Designing a minibinder for the acetolactate synthase small subunit

Our target is the acetolactate synthase small subunit from the Terrabacteria group: MEQILSIVVRNQPGVLMRVAGMFSRRGFNIDSLAVGTTQNPEFSRMTVTMEADEPTIIQVTKQLAKLVEVERVKVLPPKSSATRSMILVKVKAGNKRPELLQLAEVFRAHAVDVTGESLIFVATGDEGKLRAFVDVMRPYGVTEMVQTGLVALERGDTSLAVEKSRFEWPQMDDGHAAI

Our starting binder is: SYVRKQAYKIFLKQLRKVLGGSKSEEQLKMMADALVRFLFLDNPEGVSDADLQKILKHIRKIQ

This is the structural model for those sequences.
């Protein structure tokens, strides 16, 4: 069963290696990993997808929670989560540029680079959409492609975010420092 | 399902019309299949005619 883990980590050197190391030591295969900043610059959000049963995903969350840099861990419910990834696809253009642009419009994909030899398209969506987009482009010659890991948020009003830093900035008078 | 098979036939027919001179039948069938998978992503049991026509609009614009 495909599982989605959302992990709030402190922005500190080596945190990615510590998280990935836990997965590696336990022999867990990650299908997708995305890491990025959040609205609070002290924290990053990691999104991990993997095949796991319930006992395994519980074990993974417990091991992650032991890491000092991990502030929050949650298994996101797939049916009530917003999920996306992004793909960049380089396609041979030749004299077929107008038809490539029309096919891209079907998927709301956009050209982000245009040369005499090729086009680069960007598309966002779930795996099914992105796979269909690549398949439509394949007859023209896909020369290069790159896809991000999945990003996800639980729908509704629930939040995993750390609203406020655990460490308020020391006021100079309060923190004994002169500013 | 019957609706998916009909959508496939419609896309393939239009793709043959606009790309039949430059793409092989195997390539056209692959493209039609991908378009059907995209059309039914959010609604496997049925889709509106408007959704189908949006895709066809772009295919028809291929010269």
């Amino acid at each position: 069963m495909e599982q989605i883990l959302s992990i709030v980590v402190r922005n500190q050197p080596g945190v990615l290696m510590r998280v990935a190391g836990m997965f590696s030591r336990r022999g867990f295969n990650i299908d997708s990993l995305a890491v990025g900043t959040t609205q609070n610059p002290e924290f990053s959000r990691m999104t991990v997808t993997m095949e796991a049963d319930e006992p395994t995903i519980i074990q993974v969350t417990k091991q992650l929670a032991k890491l000092v840099e991990v502030e929050r861990v949650k298994v996101l419910p797939p049916k009530s989560s917003a999920t996306r990834s992004m793909i960049l696809v380089k396609v041979k253009a030749g004299n077929k540029r107008p038809e490539l642009l029309q096919l891209a419009e079907v998927f709301r994909a956009h050209a982000v680079d245009v040369t005499g030899e090729s086009l680069i398209f960007v598309a966002t969506g779930d795996e099914g959409k992105l796979r269909a987009f690549v398949d439509v482009m394949r007859p023209y010659g896909v020369t290069e492609m790159v896809q991000t890991g999945l990003v996800a948020l639980e729908r509704g009003d629930t939040s995993l975010a750390v609203e406020k830093s655990r460490f308020e900035w020391p006021q100079m008078d309060d923190g004994h420092a002169a500013i | 399902s019957y609706v998916r098979k009909q959508a496939y036939k419609i896309f393939l027919k239009q793709l043959r019309k606009v790309l039949g001179g430059s793409k092989s039948e195997e390539q056209l069938k692959m493209m039609a299949d991908a378009l059907v998978r995209f059309l039914f992503l959010d609604n496997p049991e049925g889709v509106s005619d408007a959704d189908l026509q949006k895709i066809l609009k772009h295919i028809r614009k291929i010269q």

Every structure here is a prediction, and every verdict on binding is computed from those structures rather than measured.

Mutant 1. If we change the binder's leucine 19 to isoleucine and isoleucine 62 to lysine, it is predicted to bind far worse. In the starting design, our reference, Leu19 on the first helix only grazes the target's Glu99 and Tyr140. Ile62, on the third helix, rests against the target's Glu99, Gln102 and Leu103. The mutant has no reliable placement on the target. A charge beside Leu103 could be costly, but we cannot separate the two mutations. We keep the reference.

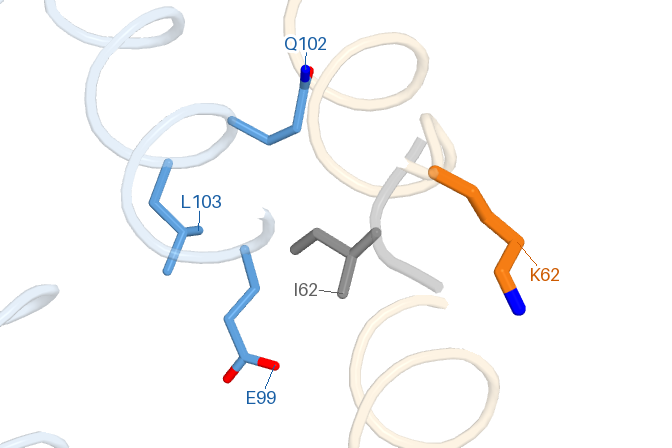
Isoleucine 62 to lysine, overlaid on the reference pose near the target's Glu99, Gln102 and Leu103, with the old side chain gray, the new one orange and target residues blue. Each close-up shows one of several predicted models, with close polar atoms joined by dashes; the text counts only contacts that most of the models share.

Mutant 2. The thing to know about phenylalanine 38 to tyrosine, with isoleucine 62 to methionine, is that the pair strengthens the predicted interaction. On the binder's second helix, Tyr38 keeps phenylalanine's packing against the target's Val106, Phe107 and Lys129, and its hydroxyl allows a hydrogen bond to the Val106 backbone. Met62 touches the same residues as isoleucine did. The binder's Met31 also gains the target's Tyr140, and Ala34 gains Val136. Either mutation could be responsible, and both go into the new reference.

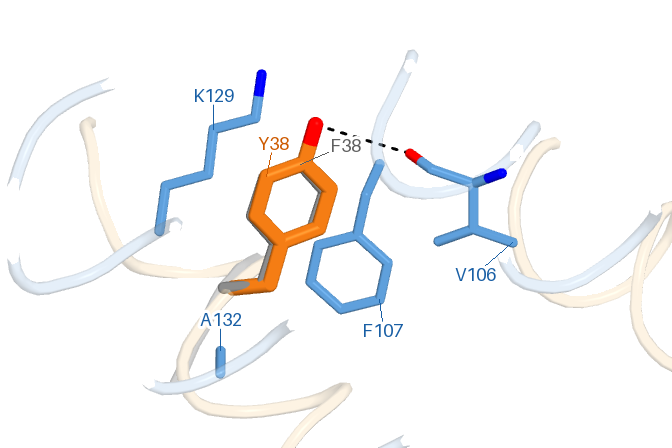
Phenylalanine 38 to tyrosine, with the target's Val106, Phe107, Lys129 and Ala132.

Mutant 3. In this model, leucine 19 to glutamine plus methionine 31 to phenylalanine appears to leave the binder far worse at binding. Leu19 is peripheral, but Met31, on the second helix, lies against the target's Leu103, Val136, Pro139 and Tyr140. The mutant finds no convincing pose. Perhaps a rigid ring cannot fit where flexible methionine does, or polar glutamine unsettles the first helix. Neither mutation is kept.

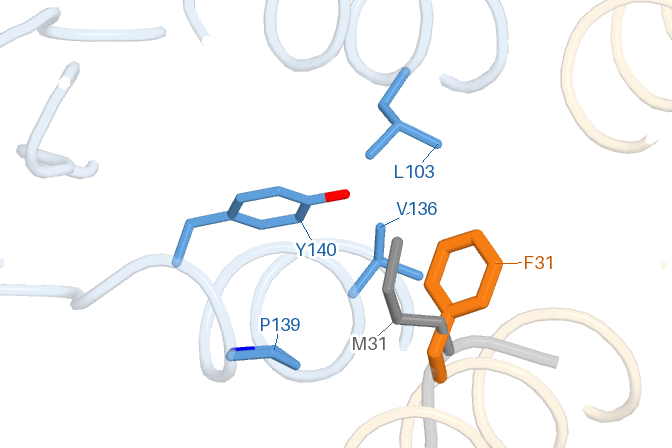
Methionine 31 to phenylalanine, with the target's Leu103, Val136, Pro139 and Tyr140.

Mutant 4. For lysine 5 to glutamate and alanine 50 to lysine, the computed effect on binding is unfavorable. These positions, on the binder's first and third helices, make no consistent contact with the target before or after, so contacts do not explain the loss. The reference stands.

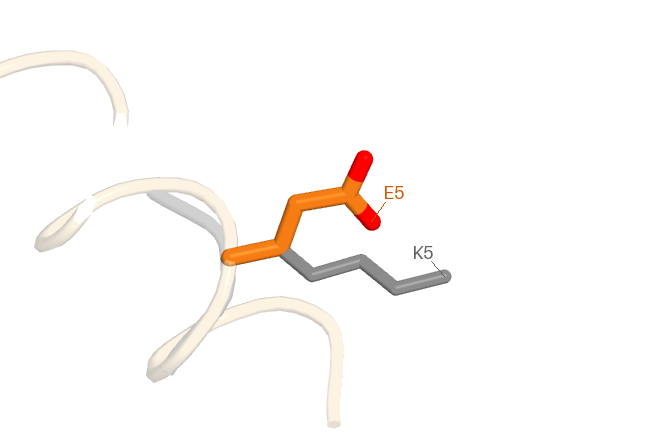
Lysine 5 to glutamate, with no target residue close enough to draw.

Mutant 5. Predicted affinity following lysine 23 to methionine and alanine 50 to lysine turns out about the same. In the binder's loop, Met23 leans on the target's Pro139 and Tyr140 as lysine does, so the charge seems dispensable. Lys50 stays off the interface, while the binder's Met31 and Ala34 lose the target's Val136. This hints that Glu5 is the problem in mutant 4, unless Met23 is masking a cost of Lys50. We stay with the reference.

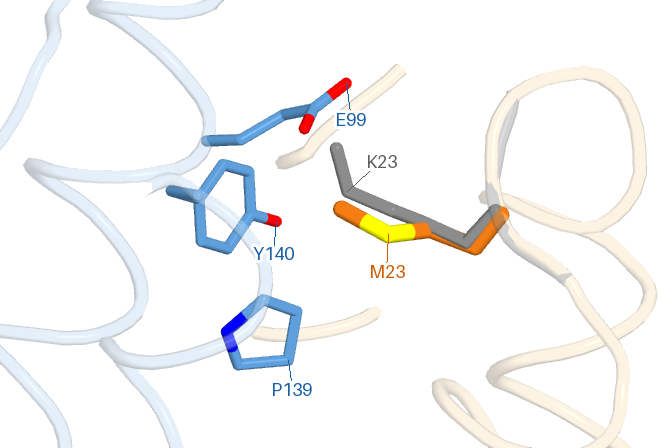
Lysine 23 to methionine, with the target's Glu99, Pro139 and Tyr140.

Mutant 6. If we change leucine 52 to isoleucine and isoleucine 59 to leucine, the binder is expected to bind better. Neither of these third-helix positions has a steady target contact in the reference, and afterwards only Leu59 brushes the target's Leu103. The larger changes lie elsewhere. The binder's Tyr38 gives up Val106 and hydrogen bonds to Arg108, in a target loop, where the binder's Asp42 also gains a salt bridge. Leu35 picks up the target's Val106, and Met62 loses Gln102. Plausibly, reshaped side chains within the binder adjust how its helices meet the target. We carry both mutations forward as the new reference.

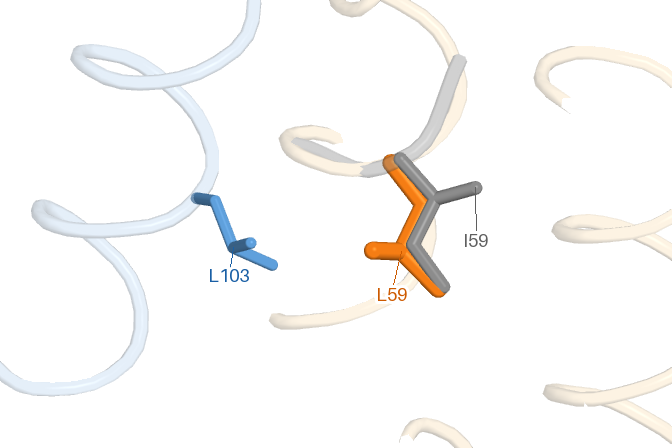
Isoleucine 59 to leucine, with the target's Leu103.

Mutant 7. What we learn about lysine 23 to phenylalanine, with methionine 62 to isoleucine, is that the pair weakens modelled binding. Phe23 keeps the target's Pro139 and Tyr140, Ile62 regains Gln102, and Tyr38 regains Val106. However, the binder's Met31 loses the target's Tyr140, and Ala34 loses Asp135 and Val136. This undoes the packing gained in mutant 2, suggesting that Met62 helps seat the second helix, though Phe23 could also be at fault. We retain the reference.

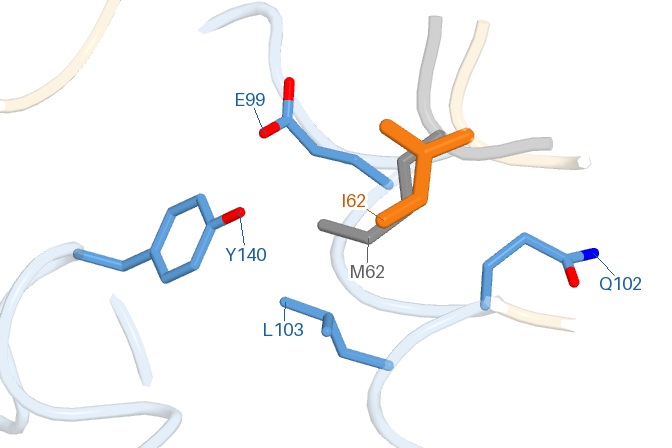
Methionine 62 to isoleucine, with the target's Glu99, Gln102, Leu103 and Tyr140.

Mutant 8. In this model, leucine 19 to isoleucine with aspartate 42 to serine appears to leave binding no better or worse. In the reference, Leu19 packs against the target's Glu99, while Asp42 forms salt bridges with Arg108 and Lys129. Ile19 only skims Glu99 and Tyr140, and Ser42 only skims Lys129. The binder's Tyr38 also loses its hydrogen bond to Arg108. Those polar links seem expendable, perhaps because water competes for them. Tolerance of Ile19 also casts suspicion on Lys62 in mutant 1, albeit in a different background. The reference is unchanged.

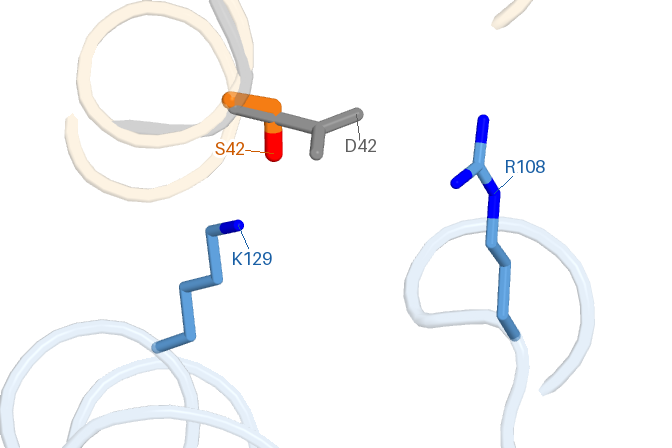
Aspartate 42 to serine, with the target's Arg108 and Lys129.

Mutant 9. For glutamine 27 to phenylalanine and methionine 30 to glutamine, the predicted effect on binding is strongly unfavorable. Both sit early in the binder's second helix. Phe27 keeps the target's Pro139 and adds Tyr140, but Gln30 hardly reaches Pro139, whereas methionine covers both it and Arg138. The binder's Lys23 and Met31 also lose Pro139, and Met31 loses Val136. The proline ring seems to want close nonpolar cover, which a polar Gln30 or a crowding Phe27 could disrupt. We discard both.

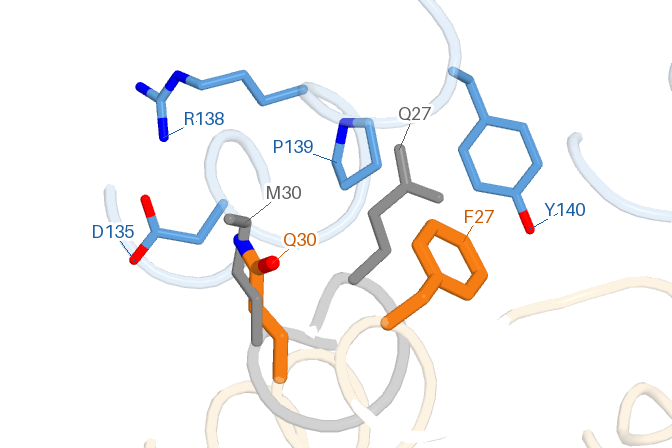
Glutamine 27 to phenylalanine and methionine 30 to glutamine, with the target's Asp135, Arg138, Pro139 and Tyr140.

Mutant 10. Computed affinity following aspartate 42 to alanine and methionine 62 to phenylalanine turns out lower. Ala42 loses the salt bridges to the target's Arg108 and Lys129. Phe62 keeps Glu99 and Leu103 and adds Gln102. The binder's Leu19 leaves the target's Glu99, Leu35 leaves Val106, and Tyr38 trades its Arg108 hydrogen bond for Val106 packing. Since serine 42 gives up the same salt bridges without evident cost, the bulky ring is the likelier cause, though it is not tested alone. The reference holds.

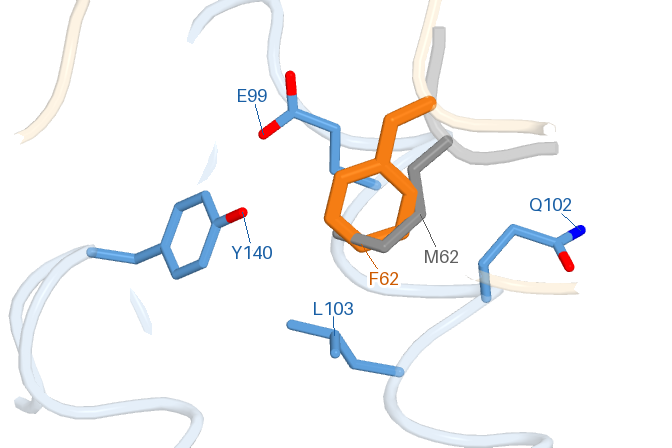
Methionine 62 to phenylalanine, with the target's Glu99, Gln102, Leu103 and Tyr140.

Mutant 11. If we change tyrosine 38 to glutamate and histidine 58 to aspartate, we expect far worse binding. In the reference, Tyr38 lies against the target's Phe107 and Lys129. His58, on the third helix, hydrogen bonds to the target's Gln102 and contacts Glu105 and Val106. The mutant cannot be placed with confidence. Both rings become carboxylates, which probably cover this nonpolar surface poorly, and Asp58 may be repelled by Glu105. We keep neither.

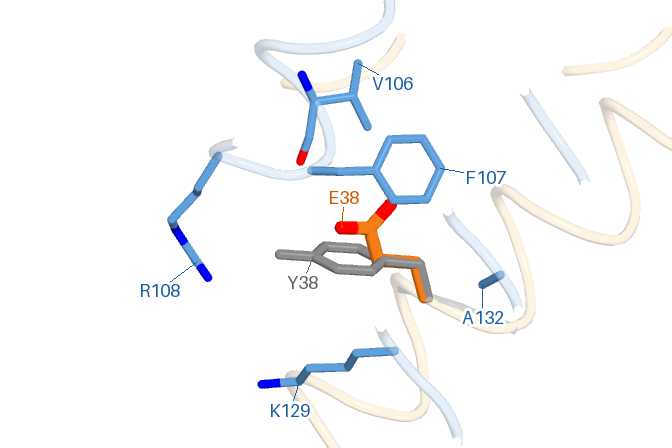
Tyrosine 38 to glutamate, overlaid on the reference pose, with the target's Val106, Phe107, Arg108, Lys129 and Ala132.

Mutant 12. The point about methionine 31 to leucine, with leucine 35 to serine, is that the pair greatly weakens the predicted interaction. In the reference, Met31 meets the target's Val136, Pro139 and Tyr140. One turn along, Leu35 meets Val106, Phe107 and Val136, bridging two target helices. No dependable pose emerges for the mutant. Small, polar serine would probably leave a gap in this hydrophobic center, and branched leucine may not match methionine's reach. The reference remains.

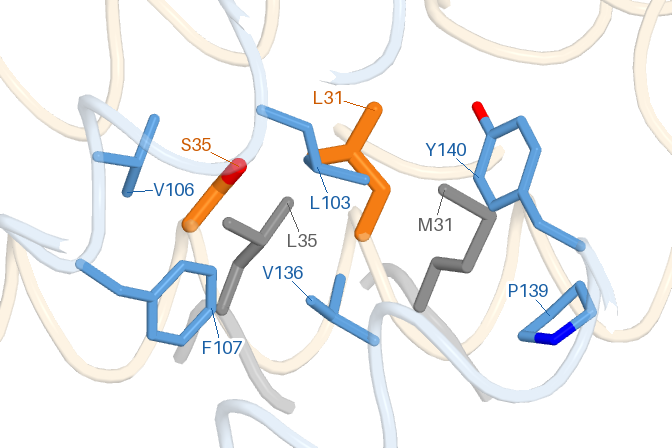
Methionine 31 to leucine and leucine 35 to serine, overlaid on the reference pose, with the target's Leu103, Val106, Phe107, Val136, Pro139 and Tyr140.

Mutant 13. In this model, alanine 34 to glycine with arginine 37 to asparagine appears to leave the binder worse at binding. Ala34 nestles against the target's Ala132, Asp135 and Val136, while glycine only grazes Ala132 and Val136. Asn37 loses arginine's salt bridge to Asp135 and just brushes Ala132, and the binder's Leu35 loses Val136. Both replacements are also poorer helix formers, so the second helix may suffer along with its contacts. Neither goes forward.

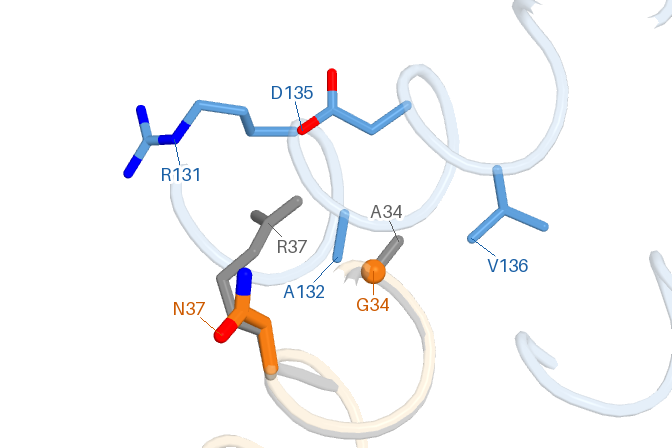
Alanine 34 to glycine and arginine 37 to asparagine, with the target's Arg131, Ala132, Asp135 and Val136.

Mutant 14. For alanine 34 to arginine and histidine 58 to tyrosine, the modelled effect on binding is strongly unfavorable. The mutant has no trustworthy pose. Ala34 sits so close to the target helix bearing Ala132 and Val136 that arginine probably lacks room. Tyrosine may also fail to reproduce the hydrogen bond from the binder's His58 to the target's Gln102. We keep the reference.

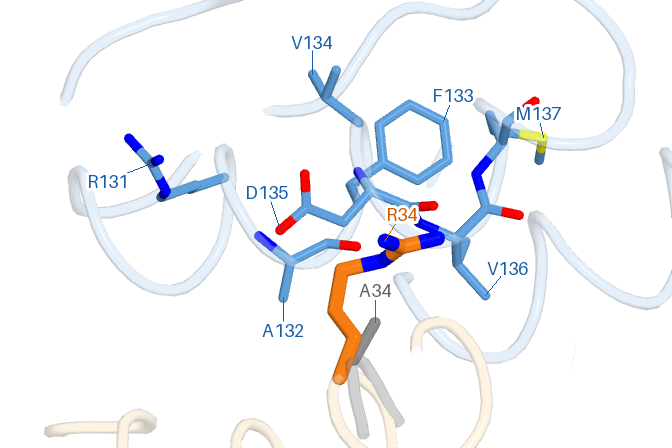
Alanine 34 to arginine, overlaid on the reference pose, with the target's Arg131 through Met137.

Mutant 15. Predicted affinity following leucine 19 to valine and glutamine 27 to histidine turns out essentially unchanged. Val19 still contacts the target's Glu99, and His27 still contacts Pro139. These edge positions seem to accept modest changes in shape, and the reference stays.

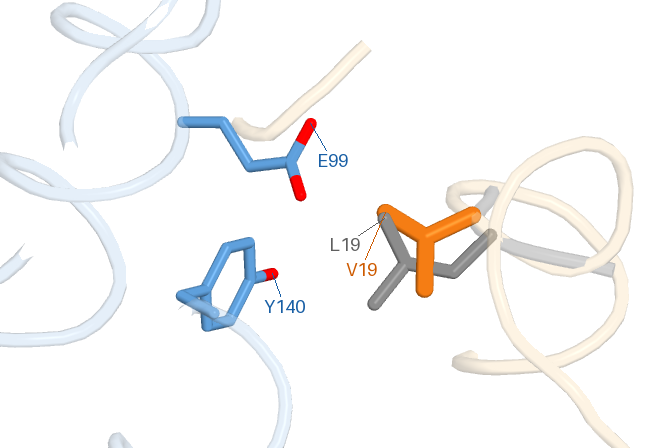
Leucine 19 to valine, with the target's Glu99 and Tyr140.

Our best design overall is mutant 6, which carries Tyr38, Ile52, Leu59 and Met62. Its modelled interface is confident, and it is predicted to bind far better than the start.

Its sequence is: SYVRKQAYKIFLKQLRKVLGGSKSEEQLKMMADALVRYLFLDNPEGVSDADIQKILKHLRKMQ

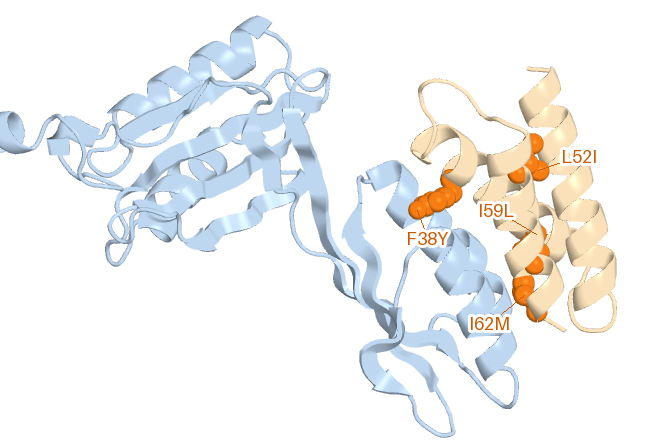
The whole final complex, with the target pale blue, the binder pale orange and side chains that differ from the start as orange spheres.

So what does this target want? The predictions favor nonpolar cover from the binder's second helix: Met30 and Met31 over the target's Pro139, a small Ala34 against Ala132 and Val136, Leu35 across Val106, Phe107 and Val136, and Tyr38 against Phe107. Alongside these, they favor Arg37 paired with the target's Asp135. On the third helix, they favor His58 at the target's Gln102 and flexible Met62 at Leu103, with Ile52 and Leu59 in support.

Binder positions 19, 23, 27 and 42 tolerate some substitutions. Because the mutations come in pairs, individual assignments remain inferences. With that caution, the predictions argue against polar replacements at 30 and 35, acids at 38 and 58, glycine or a bulky residue at 34, departures from methionine at 31, and lysine or phenylalanine at 62.